This minibinder of 78 residues is designed against the poly A polymerase head domain-containing protein from Pseudomonas.

Target sequence: MMPTTTSSCSSSSCSSLPEWKLPGHLQPLFDDALELVRWEFPGSHPVIGGGAIRDALLGRPIKDIDVFMRSIDHNELDSELTVKVKQPEFLVLYGRKDMHGAWDFLQNVQGFPVQLILADFMTPQELADSFDLNLSRATYDGYSLHVSAAFEEGVRDKAFRILRCESDLEERRSFKRVSRLQEKYPEYIHDETTLEQIRVH

Starting design: GSFFDDDDDDDDDGSYLIQDTDDDDDLQAALKKIASSSPSIRRLLLRQAQAARSTNSRFYDTVLATLQRYAEEDERRQ

Folding the sequences together gives this model.
């Protein structure tokens, strides 16, 4: 359901777009997930972003919650992680150079898995703008909900758009992600024109 | 969730995982990731590799050996 009030600060000035609002029953869940990270990593500045925020805003079920932590907020992450997160069964690495790892916390928050992601960003807006898909470009940090212009355009147009692609491997992964998301969002099309523009090295 | 679950449809935050598979492109991406990572990130990755329980592959052997070599080089620079 679209908000009925005007403009976020992420769109053009004087925008008449509805104001975005997290559903009231999900805000405490997101607040608890952020508090888990703040408790386990004091002095961090955690931010929820991507799929959980998109699904909450667009009225779809949330599967898990990705909480992003800035790489500059923690210098000894490996010593803190050995006792707080599940150890992997297989070796995996994050392929993006600005994301350094993801760890599942041992306990769920209100029944939802919470993943900690270590990434290079300074602000929620910068984090949102780093996601490949337009409809992933929204964040919540416990104080402010940020919705990018690209997110709003995607909702208006009913379109997924790939807005970041730095390699053939990233391209394959982004296409796979869109295909999976179209099952959850069958009314949305994949508008490939933006990818064609960024692929012109 | 599990990173090896066949359903990765909820990894929609702009991230992707390089996994222990037979794909040579994934191995090359992993080696590039390791080479461009800071010493603290490489130490983290080394500990994750050492903790992994499914370790019987050329991908794992190559990545582990690479991480171990960087760990020695990184310590020498300290």
């Amino acid at each position: 359901m679209m908000p009925t009030t005007t403009s976020s600060c992420s769109s053009s000035s004087c925008s008449s777009l509805p104001e975005w609002k997290l559903p009231g029953h999900l805000q405490p869940l997101f607040d608890d997930a952020l508090e888990l990270v703040r408790w386990e990593f004091p002095g961090s500045h955690p931010v929820i972003g991507g799929g959980a925020i998109r699904d909450a805003l667009l009225g779809r079920p949330i599967k898990d919650i990705d909480v992003f932590m800035r790489s500059i907020d923690h210098n000894e992450l490996d010593s803190e992680l050995t006792v707080k997160v599940k150890q992997p069964e297989f070796l995996v690495l994050y392929g993006r150079k600005d994301m350094h790892g993801a760890w599942d916390f041992l306990q769920n928050v209100q029944g939802f898995p919470v993943q900690l992601i270590l990434a290079d960003f300074m602000t929620p807006q910068e984090l949102a703008d780093s996601f490949d898909l337009n409809l992933s470009r929204a964040t919540y940090d416990g104080y402010s909900l940020h919705v990018s212009a690209a997110f709003e355009e995607g909702v208006r147009d009913k379109a997924f758009r790939i807005l970041r692609c730095e390699s053939d491997l990233e391209e394959r992964r982004s296409f796979k992600r869109v295909s999976r998301l179209q099952e959850k969002y069958p009314e949305y099309i994949h508008d490939e024109t933006t990818l064609e523009q960024i692929r012109v090295h | 969730g599990s990173f090896f679950d066949d359903d990765d449809d909820d990894d929609d935050d702009g991230s992707y995982l390089i996994q222990d598979t037979d794909d040579d492109d994934d191995l090359q991406a992993a080696l590039k990731k390791i080479a461009s990572s800071s010493p603290s990130i490489r130490r983290l990755l080394l500990r994750q590799a050492q903790a992994a329980r499914s370790t019987n592959s050329r991908f794992y052997d190559t990545v582990l050996a690479t991480l171990q070599r960087y760990a020695e080089e990184d310590e020498r620079r300290q």

In the starting model, a long acidic loop near the binder's N-terminus runs along a basic patch of the target: Asp8 pairs with the target's Lys176, Asp9 with Lys63 and Asp12 with Arg54. The loop continues through Tyr16, which lies against the target's Gly95, Leu169, Glu170 and Arg173, and Ile18, which meets Leu93. Helix 1 places acids near Arg172 and Arg173. Helix 2 covers His100, Trp103 and Asp78, and helix 3 rests on Leu91. Both the structures and the verdicts below are a prediction model's reading of the interface; none comes from a laboratory measurement. Each variant is compared with the template, meaning the best design so far.

Problem: The variant p.Asp6Pro/p.Ser54Asn changes two loop positions. Asp6 has no steady target contact, and Ser54 only grazes the target's Glu89 and Phe90. Does the pair help?

Solution: Yes, it is expected to enhance affinity, and it becomes the template. Asn54 now packs against Glu89 and Phe90 and shares a backbone-to-backbone hydrogen bond with Glu89, while Pro6 merely brushes Arg173. The larger polar side chain at 54 probably helps, though the two mutations are not separated.

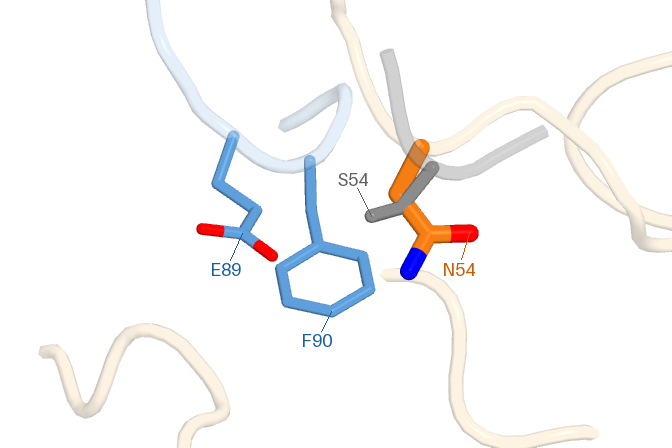
Close-up of p.Ser54Asn, with the old side chain in gray, the new one in orange and the target's Glu89 and Phe90 in blue. Here and below, any dashes link polar atoms that lie close in one sampled model; some don't hold up in repeat predictions, and the text doesn't count them.

Problem: Next comes p.Ile34Val/p.Arg53Lys. Ile34, in helix 1, packs against the target's Leu93; Arg53, in a loop, bonds backbone to backbone with Pro88 and Glu89. What do these conservative swaps do?

Solution: By the score, variant and template are about level, so the template stays. Val34 touches Leu93 more lightly, and Lys53 keeps both backbone bonds. Lysine also keeps arginine's positive charge, which may be why so little changes.

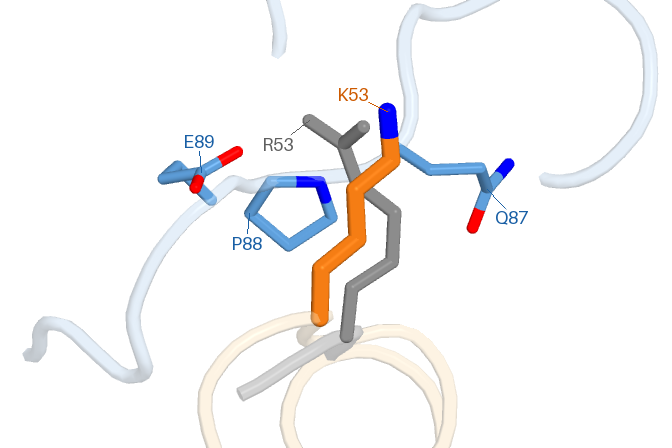
Close-up of p.Arg53Lys with the target's Gln87, Pro88 and Glu89.

Problem: Now p.Arg53Lys is tried alone, starting from the same backbone bonds to the target's Pro88 and Glu89. Does it behave differently without its partner?

Solution: Hardly: affinity is expected to stay about the same, and the template is kept. Lys53 packs on Gln87 and Glu89 and holds the backbone bond with Pro88. A positive side chain beside the acidic Glu89 seems to be enough, whether arginine or lysine.

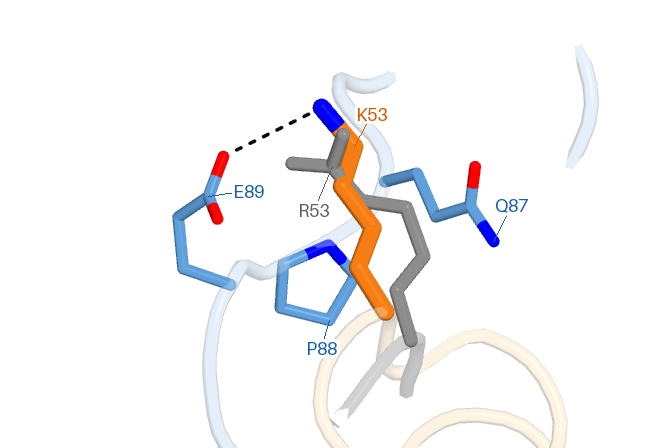
Close-up of p.Arg53Lys with the target's Gln87, Pro88 and Glu89.

Problem: The variant p.Tyr16Phe/p.Ile18Asp alters the loop that crosses the target's center. Tyr16 packs on Gly95, Leu169, Glu170 and Arg173 and bonds to Gly95 through its backbone; Ile18 does the same with Leu93 and also packs on Gly95. Can the loop take both mutations?

Solution: It is far inferior by the score, and the template stands. The model no longer places the binder with confidence, so there are no new contacts to read. A charged aspartate facing greasy Leu93 is a likely culprit, but the phenylalanine may share the blame.

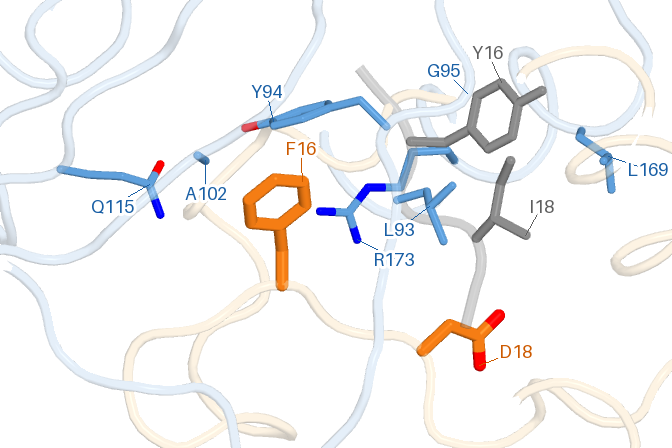
Close-up of p.Tyr16Phe/p.Ile18Asp, the variant laid onto the template's pose, with the target's Leu93, Tyr94, Gly95, Ala102, Gln115, Leu169 and Arg173.

Problem: Suppose position 18 stays greasy but grows, in p.Ile18Trp/p.Ser40Arg. Ile18 still packs on the target's Leu93 and Gly95, and Ser40, at the start of helix 2, packs on Glu76. Is bigger better?

Solution: This variant is expected to reduce affinity, and the template is unchanged. Again the binding pose is uncertain, so contacts cannot explain the result. Tryptophan may simply be too large for the space at 18, but the arginine at 40 came with it.

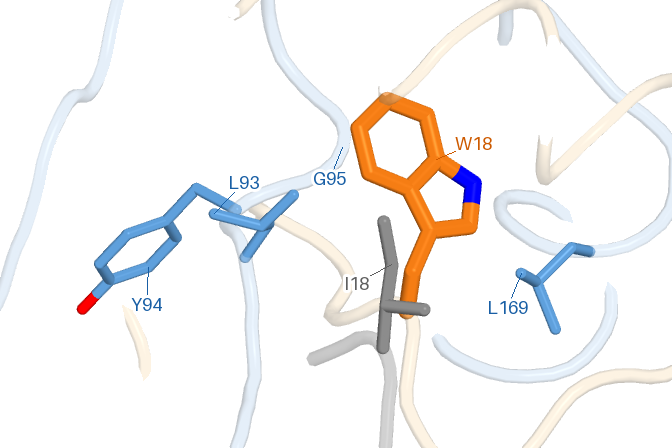
Close-up of p.Ile18Trp with the target's Leu93, Tyr94, Gly95 and Leu169.

Problem: Position 18 can also shrink. In p.Ile18Val, a single mutation, the side chain that packs on the target's Leu93 and Gly95 loses one carbon. What follows?

Solution: The smaller residue is superior by the score and joins the template. Oddly, Val18 itself shows only light touches, to Leu91, Val92 and Arg173. Elsewhere, Asp20 now packs on Phe90, Lys33 hydrogen-bonds to His100, and Ala51's backbone bonds to Gln87. A compact greasy side chain may suit this spot, though its own contacts do not show why.

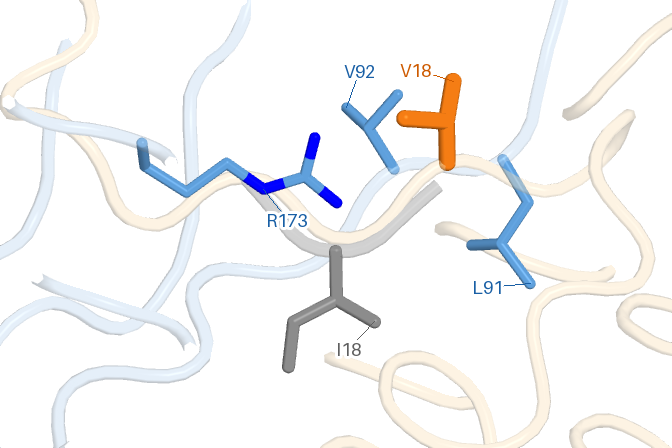
Close-up of p.Ile18Val, the old binder laid onto the new pose, with the target's Leu91, Val92 and Arg173.

Problem: In p.Asp13Ala/p.Leu44Ile, Asp13 of the acidic loop gives up a salt bridge with the target's Arg177 and packing on Met99 and Phe131. Leu44, in helix 2, packs on Trp103. How much is lost?

Solution: Little, it seems: the score is about equal, and the template is retained. Ala13 makes a backbone hydrogen bond to Arg96, and Ile44 packs on His74, Leu77 and Trp103. Asp10 meanwhile picks up a salt bridge with Lys63 while losing one with Lys184. Isoleucine is as greasy as leucine, which fits the small effect at 44.

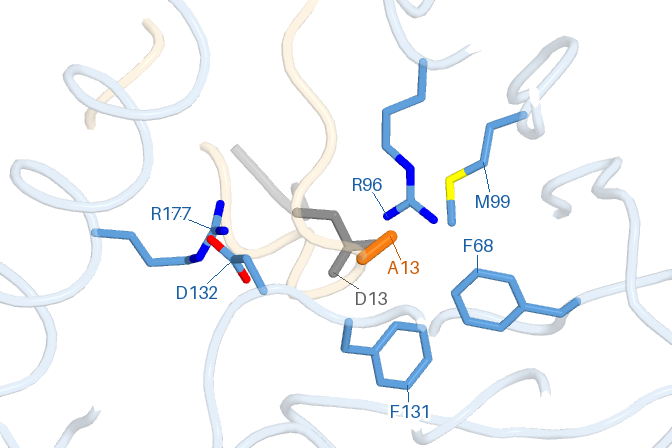
Close-up of p.Asp13Ala with the target's Phe68, Arg96, Met99, Phe131, Asp132 and Arg177.

Problem: Asp11 sits near the target's Asp64, and like charges repel. The single mutation p.Asp11Asn removes the binder's charge. Is that a relief?

Solution: Not by this prediction: affinity is expected to fall, and the template remains. Asn11 only grazes Arg177 and Arg180. Gln48 loses its hydrogen bond to the backbone of Ala102, although Arg43 gains a salt bridge with Asp78. In a patch this basic, a negative charge may be worth more than the repulsion it brings.

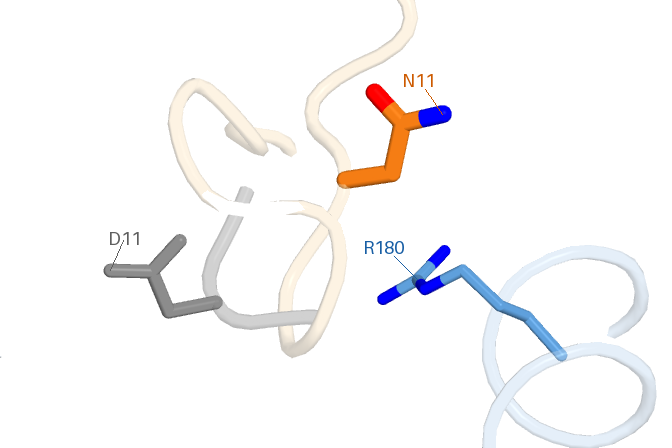
Close-up of p.Asp11Asn, the old binder laid onto the new pose, with the target's Arg180.

Problem: The variant p.Asp25Ile/p.Ser40Asn reaches helices 1 and 2. Asp25 holds a salt bridge with the target's Arg172, while Ser40 lightly touches His74. What happens when isoleucine replaces the acid?

Solution: The result is inferior by the score, and the template holds. Neither new residue has a steady contact with the target. The lost salt bridge is the likeliest reason, though Asn40 cannot be cleared.

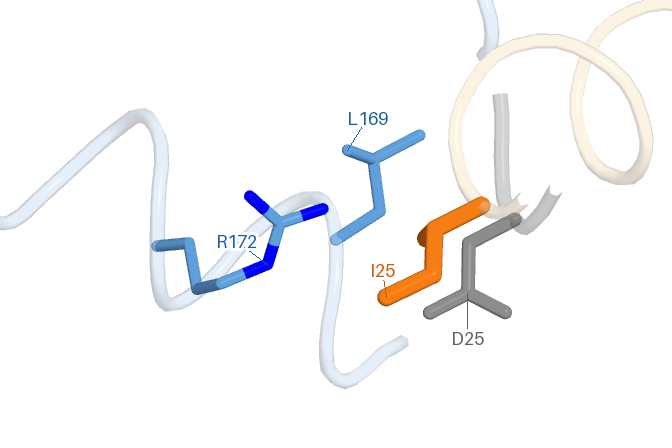
Close-up of p.Asp25Ile with the target's Leu169 and Arg172.

Problem: In p.Ser15Gly/p.Thr62Lys, Ser15 bonds backbone to backbone with the target's Gly95, whereas Thr62, in helix 3, has no steady contact. Can trimming one side chain and charging another matter?

Solution: Apparently so, since the pair is expected to enhance affinity and becomes the template. Gly15 now makes a backbone hydrogen bond to Arg177, Lys62 still touches nothing steadily, and Ile34 packs on Leu93. Lys33 loses its bond to His100. These mixed changes do not explain the gain or show which mutation brings it.

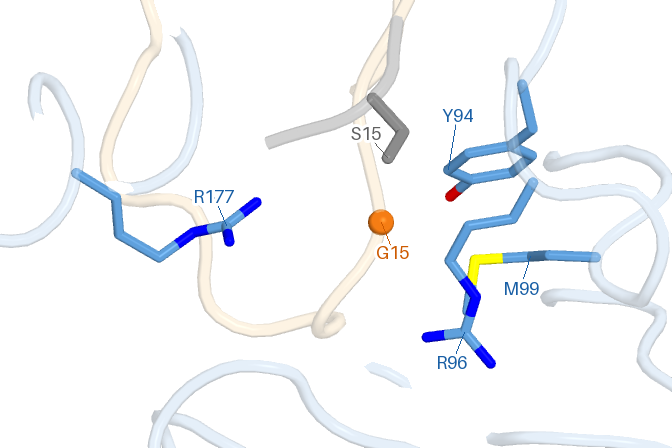
Close-up of p.Ser15Gly, the old binder laid onto the new pose, with the target's Tyr94, Arg96, Met99 and Arg177.

Problem: Consider p.Gln19His/p.Asp25Glu. Gln19 packs on the target's Val92, and Asp25 forms its salt bridge with Arg172. Does a longer acid, beside a new ring at 19, improve matters?

Solution: The variant is superior by the score and is carried forward as the template. His19 still packs on Val92. Glu25 keeps the salt bridge and adds packing on Leu169, plausibly because its side chain is longer. Gly1 and Phe3 also gain contacts, with Asp64 and Val92. The two mutations remain untested apart.

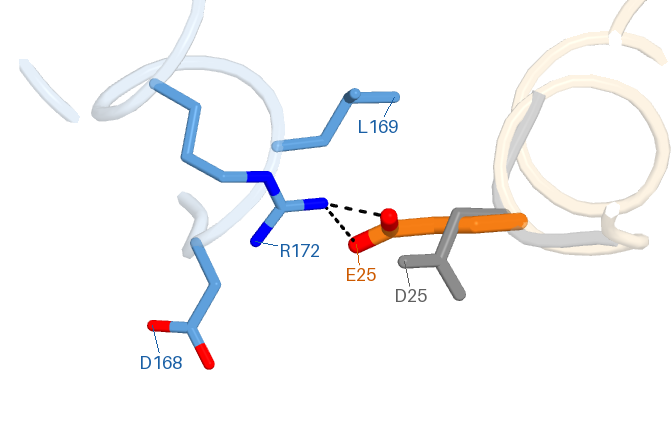
Close-up of p.Asp25Glu with the target's Asp168, Leu169 and Arg172.

Problem: Now p.His19Met/p.Ile41Lys. His19 packs on the target's Val92, and Ile41, in helix 2, packs on His100. Is either side chain replaceable?

Solution: Together, the replacements are expected to reduce affinity greatly, so the template stays. No trustworthy placement is predicted, which leaves no contacts to compare. Putting a charged lysine where a greasy isoleucine packed is the more suspect change, but that is only an inference.

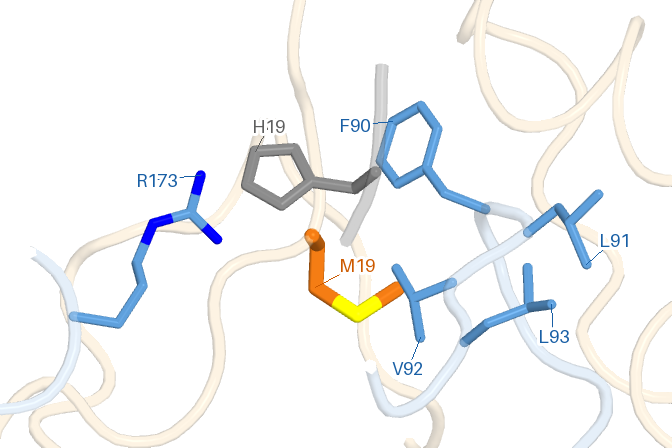
Close-up of p.His19Met, the variant laid onto the template's pose, with the target's Phe90, Leu91, Val92, Leu93 and Arg173.

Problem: The variant p.Asp9Asn/p.Tyr60Trp neutralizes an acid that pairs with the target's Lys63 and enlarges a helix 3 ring that packs on Leu91. What is the balance?

Solution: Strongly negative: the variant is far inferior by the score, and the template is kept. Asn9 only brushes Gln115, while Trp60 still packs on Leu91. Phe3 loses its packing on Val92 and Tyr94. Losing the charge that faced Lys63 probably hurts, though tryptophan's part is unknown.

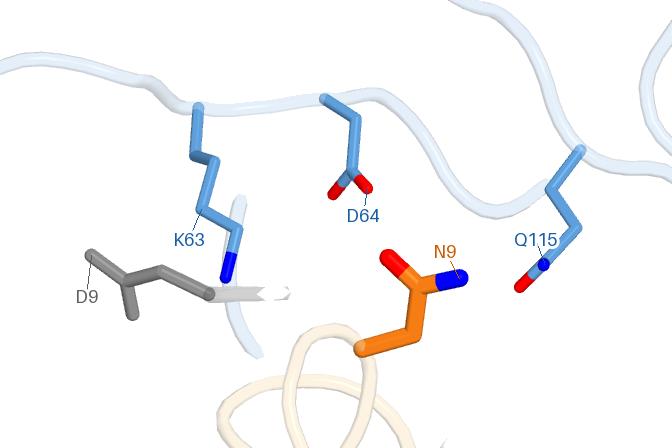
Close-up of p.Asp9Asn, the old binder laid onto the new pose, with the target's Lys63, Asp64 and Gln115.

Problem: In p.Leu17Gln/p.Asp26Met, polar replaces greasy and greasy replaces charged. Leu17 packs on the target's Val92 and Tyr94, and its backbone bonds to Arg173; Asp26 forms a salt bridge with Arg173. Do the swaps cancel out?

Solution: No. A large drop in affinity is expected, and the template does not move. Gln17 keeps only the packing on Val92, and Met26 packs on Leu169 instead of pairing with Arg173. Each side chain now seems mismatched to its surroundings, but the pair cannot be split.

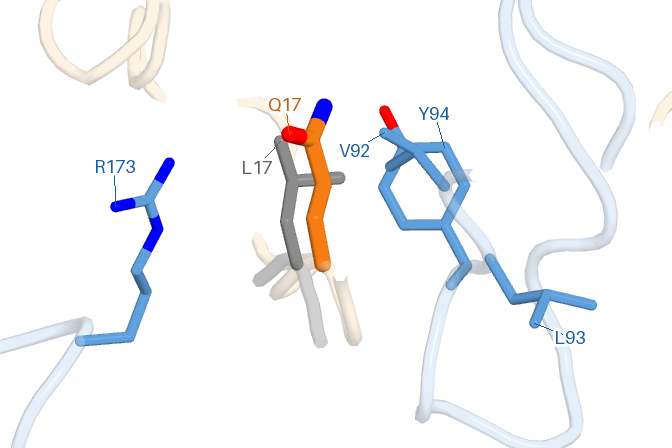
Close-up of p.Leu17Gln with the target's Val92, Leu93, Tyr94 and Arg173.

Problem: Position 11 returns in p.Asp11Asn/p.Leu44Ile. In this template Asp11 has no steady contact, and Leu44 packs on the target's Trp103. Does the new background change the answer?

Solution: The variant is far inferior by the score, and the template survives. Asn11 grazes Asp66, and Ile44 packs on Asp78 and Trp103. Asp12 loses its backbone bond with Gly51, and Gly14 loses its own to Arg96. Removing negative charge near a basic patch again fits the result, without proving that position 11 is to blame.

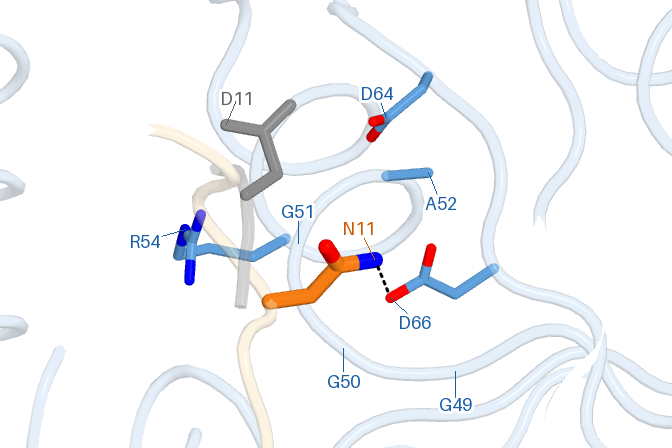
Close-up of p.Asp11Asn with the target's Gly49, Gly50, Gly51, Ala52, Arg54, Asp64 and Asp66.

Problem: Gln48, in helix 2, uses its side chain to hydrogen-bond to the backbone of the target's Ala102. The single mutation p.Gln48Leu offers a greasy side chain of similar size. Is that a fair trade?

Solution: Affinity is expected to fall sharply, and the template is unchanged. Leu48 packs on Trp103 but cannot make the hydrogen bond, which is the likely cost. Contacts made by Gly1 and Phe3 also vanish.

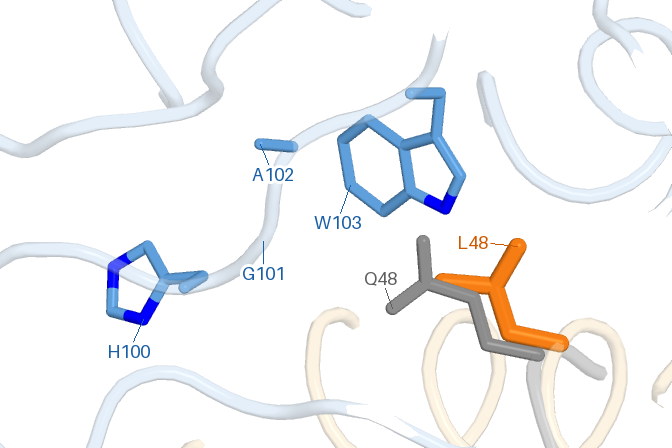
Close-up of p.Gln48Leu with the target's His100, Gly101, Ala102 and Trp103.

Problem: Tyr16 packs on the target's Gly95, Arg96, Leu169, Glu170 and Arg173, and bonds to Gly95 through its backbone. What does p.Tyr16Leu, on its own, reveal?

Solution: Leucine is inferior by the score, so the tyrosine template stays. Leu16 packs only on Glu170 and Arg173, and the backbone bond with Gly95 is gone. Leucine is smaller and has no aromatic ring, so it probably covers too little of this surface.

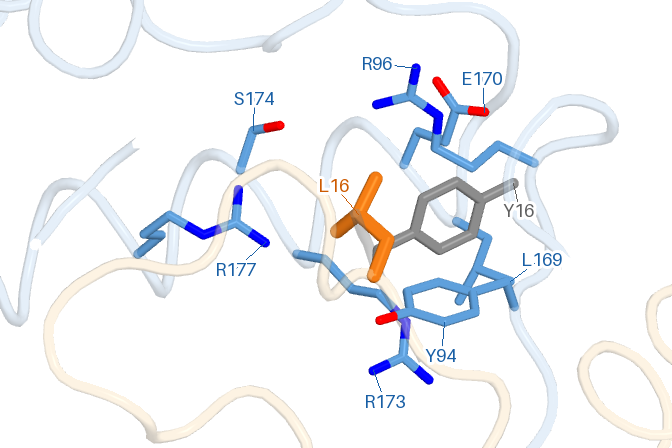
Close-up of p.Tyr16Leu with the target's Tyr94, Arg96, Leu169, Glu170, Arg173, Ser174 and Arg177.

Problem: The variant p.Glu25Val/p.Arg47Leu removes two charges. Glu25 packs on the target's Leu169 and pairs with Arg172; Arg47, in helix 2, packs on Asp78 and hydrogen-bonds to its backbone. Can greasy packing stand in?

Solution: It is expected to reduce affinity, and the template remains. Val25 still packs on Leu169 and Leu47 on Asp78, but the salt bridge and the hydrogen bond disappear. Packing alone seems a poor substitute for these polar contacts, although the two losses are not separated.

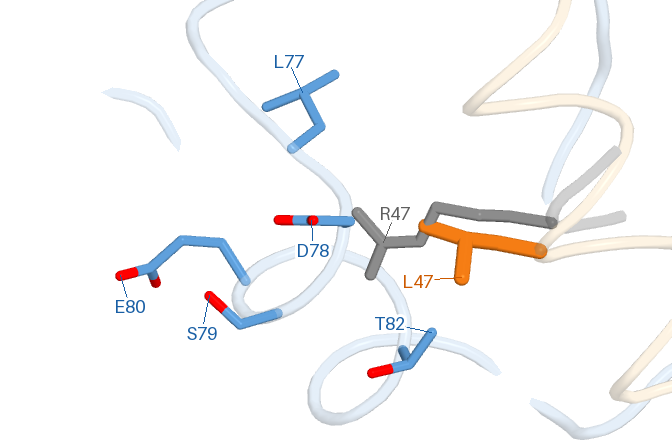
Close-up of p.Arg47Leu with the target's Leu77, Asp78, Ser79, Glu80 and Thr82.

The best design overall is therefore the template that carries p.Asp6Pro, p.Ser15Gly, p.Ile18Val, p.Gln19His, p.Asp25Glu, p.Ser54Asn and p.Thr62Lys. It is far superior to the starting design by the score, and its predicted interface is confident.

Final design: GSFFDPDDDDDDDGGYLVHDTDDDEDLQAALKKIASSSPSIRRLLLRQAQAARNTNSRFYDKVLATLQRYAEEDERRQ

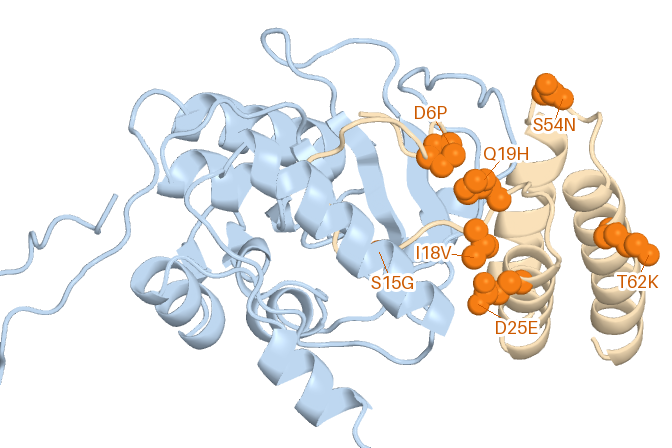
The whole final complex, with the target in pale blue, the binder in pale orange and the side chains that differ from the start as orange spheres.

What does this target want from a binder? The predictions favor acids facing its basic residues: Asp9 near Lys63, Glu25 near Arg172 and Asp26 near Arg173. Asp11 also looks worth keeping, since asparagine did worse there alone and in a pair. At 16 they favor tyrosine over leucine; phenylalanine failed only alongside another mutation. At 18 they favor compact, greasy valine over isoleucine, while aspartate and tryptophan both failed in pairs. Gln48 should keep its hydrogen bond to Ala102. Greasy residues suit 17, facing Val92 and Tyr94, and 41, facing His100, though the evidence there comes from pairs. Position 53 accepts arginine or lysine. What to avoid, then, is neutralizing the acids, placing charge against greasy patches, or trading a polar contact for packing alone.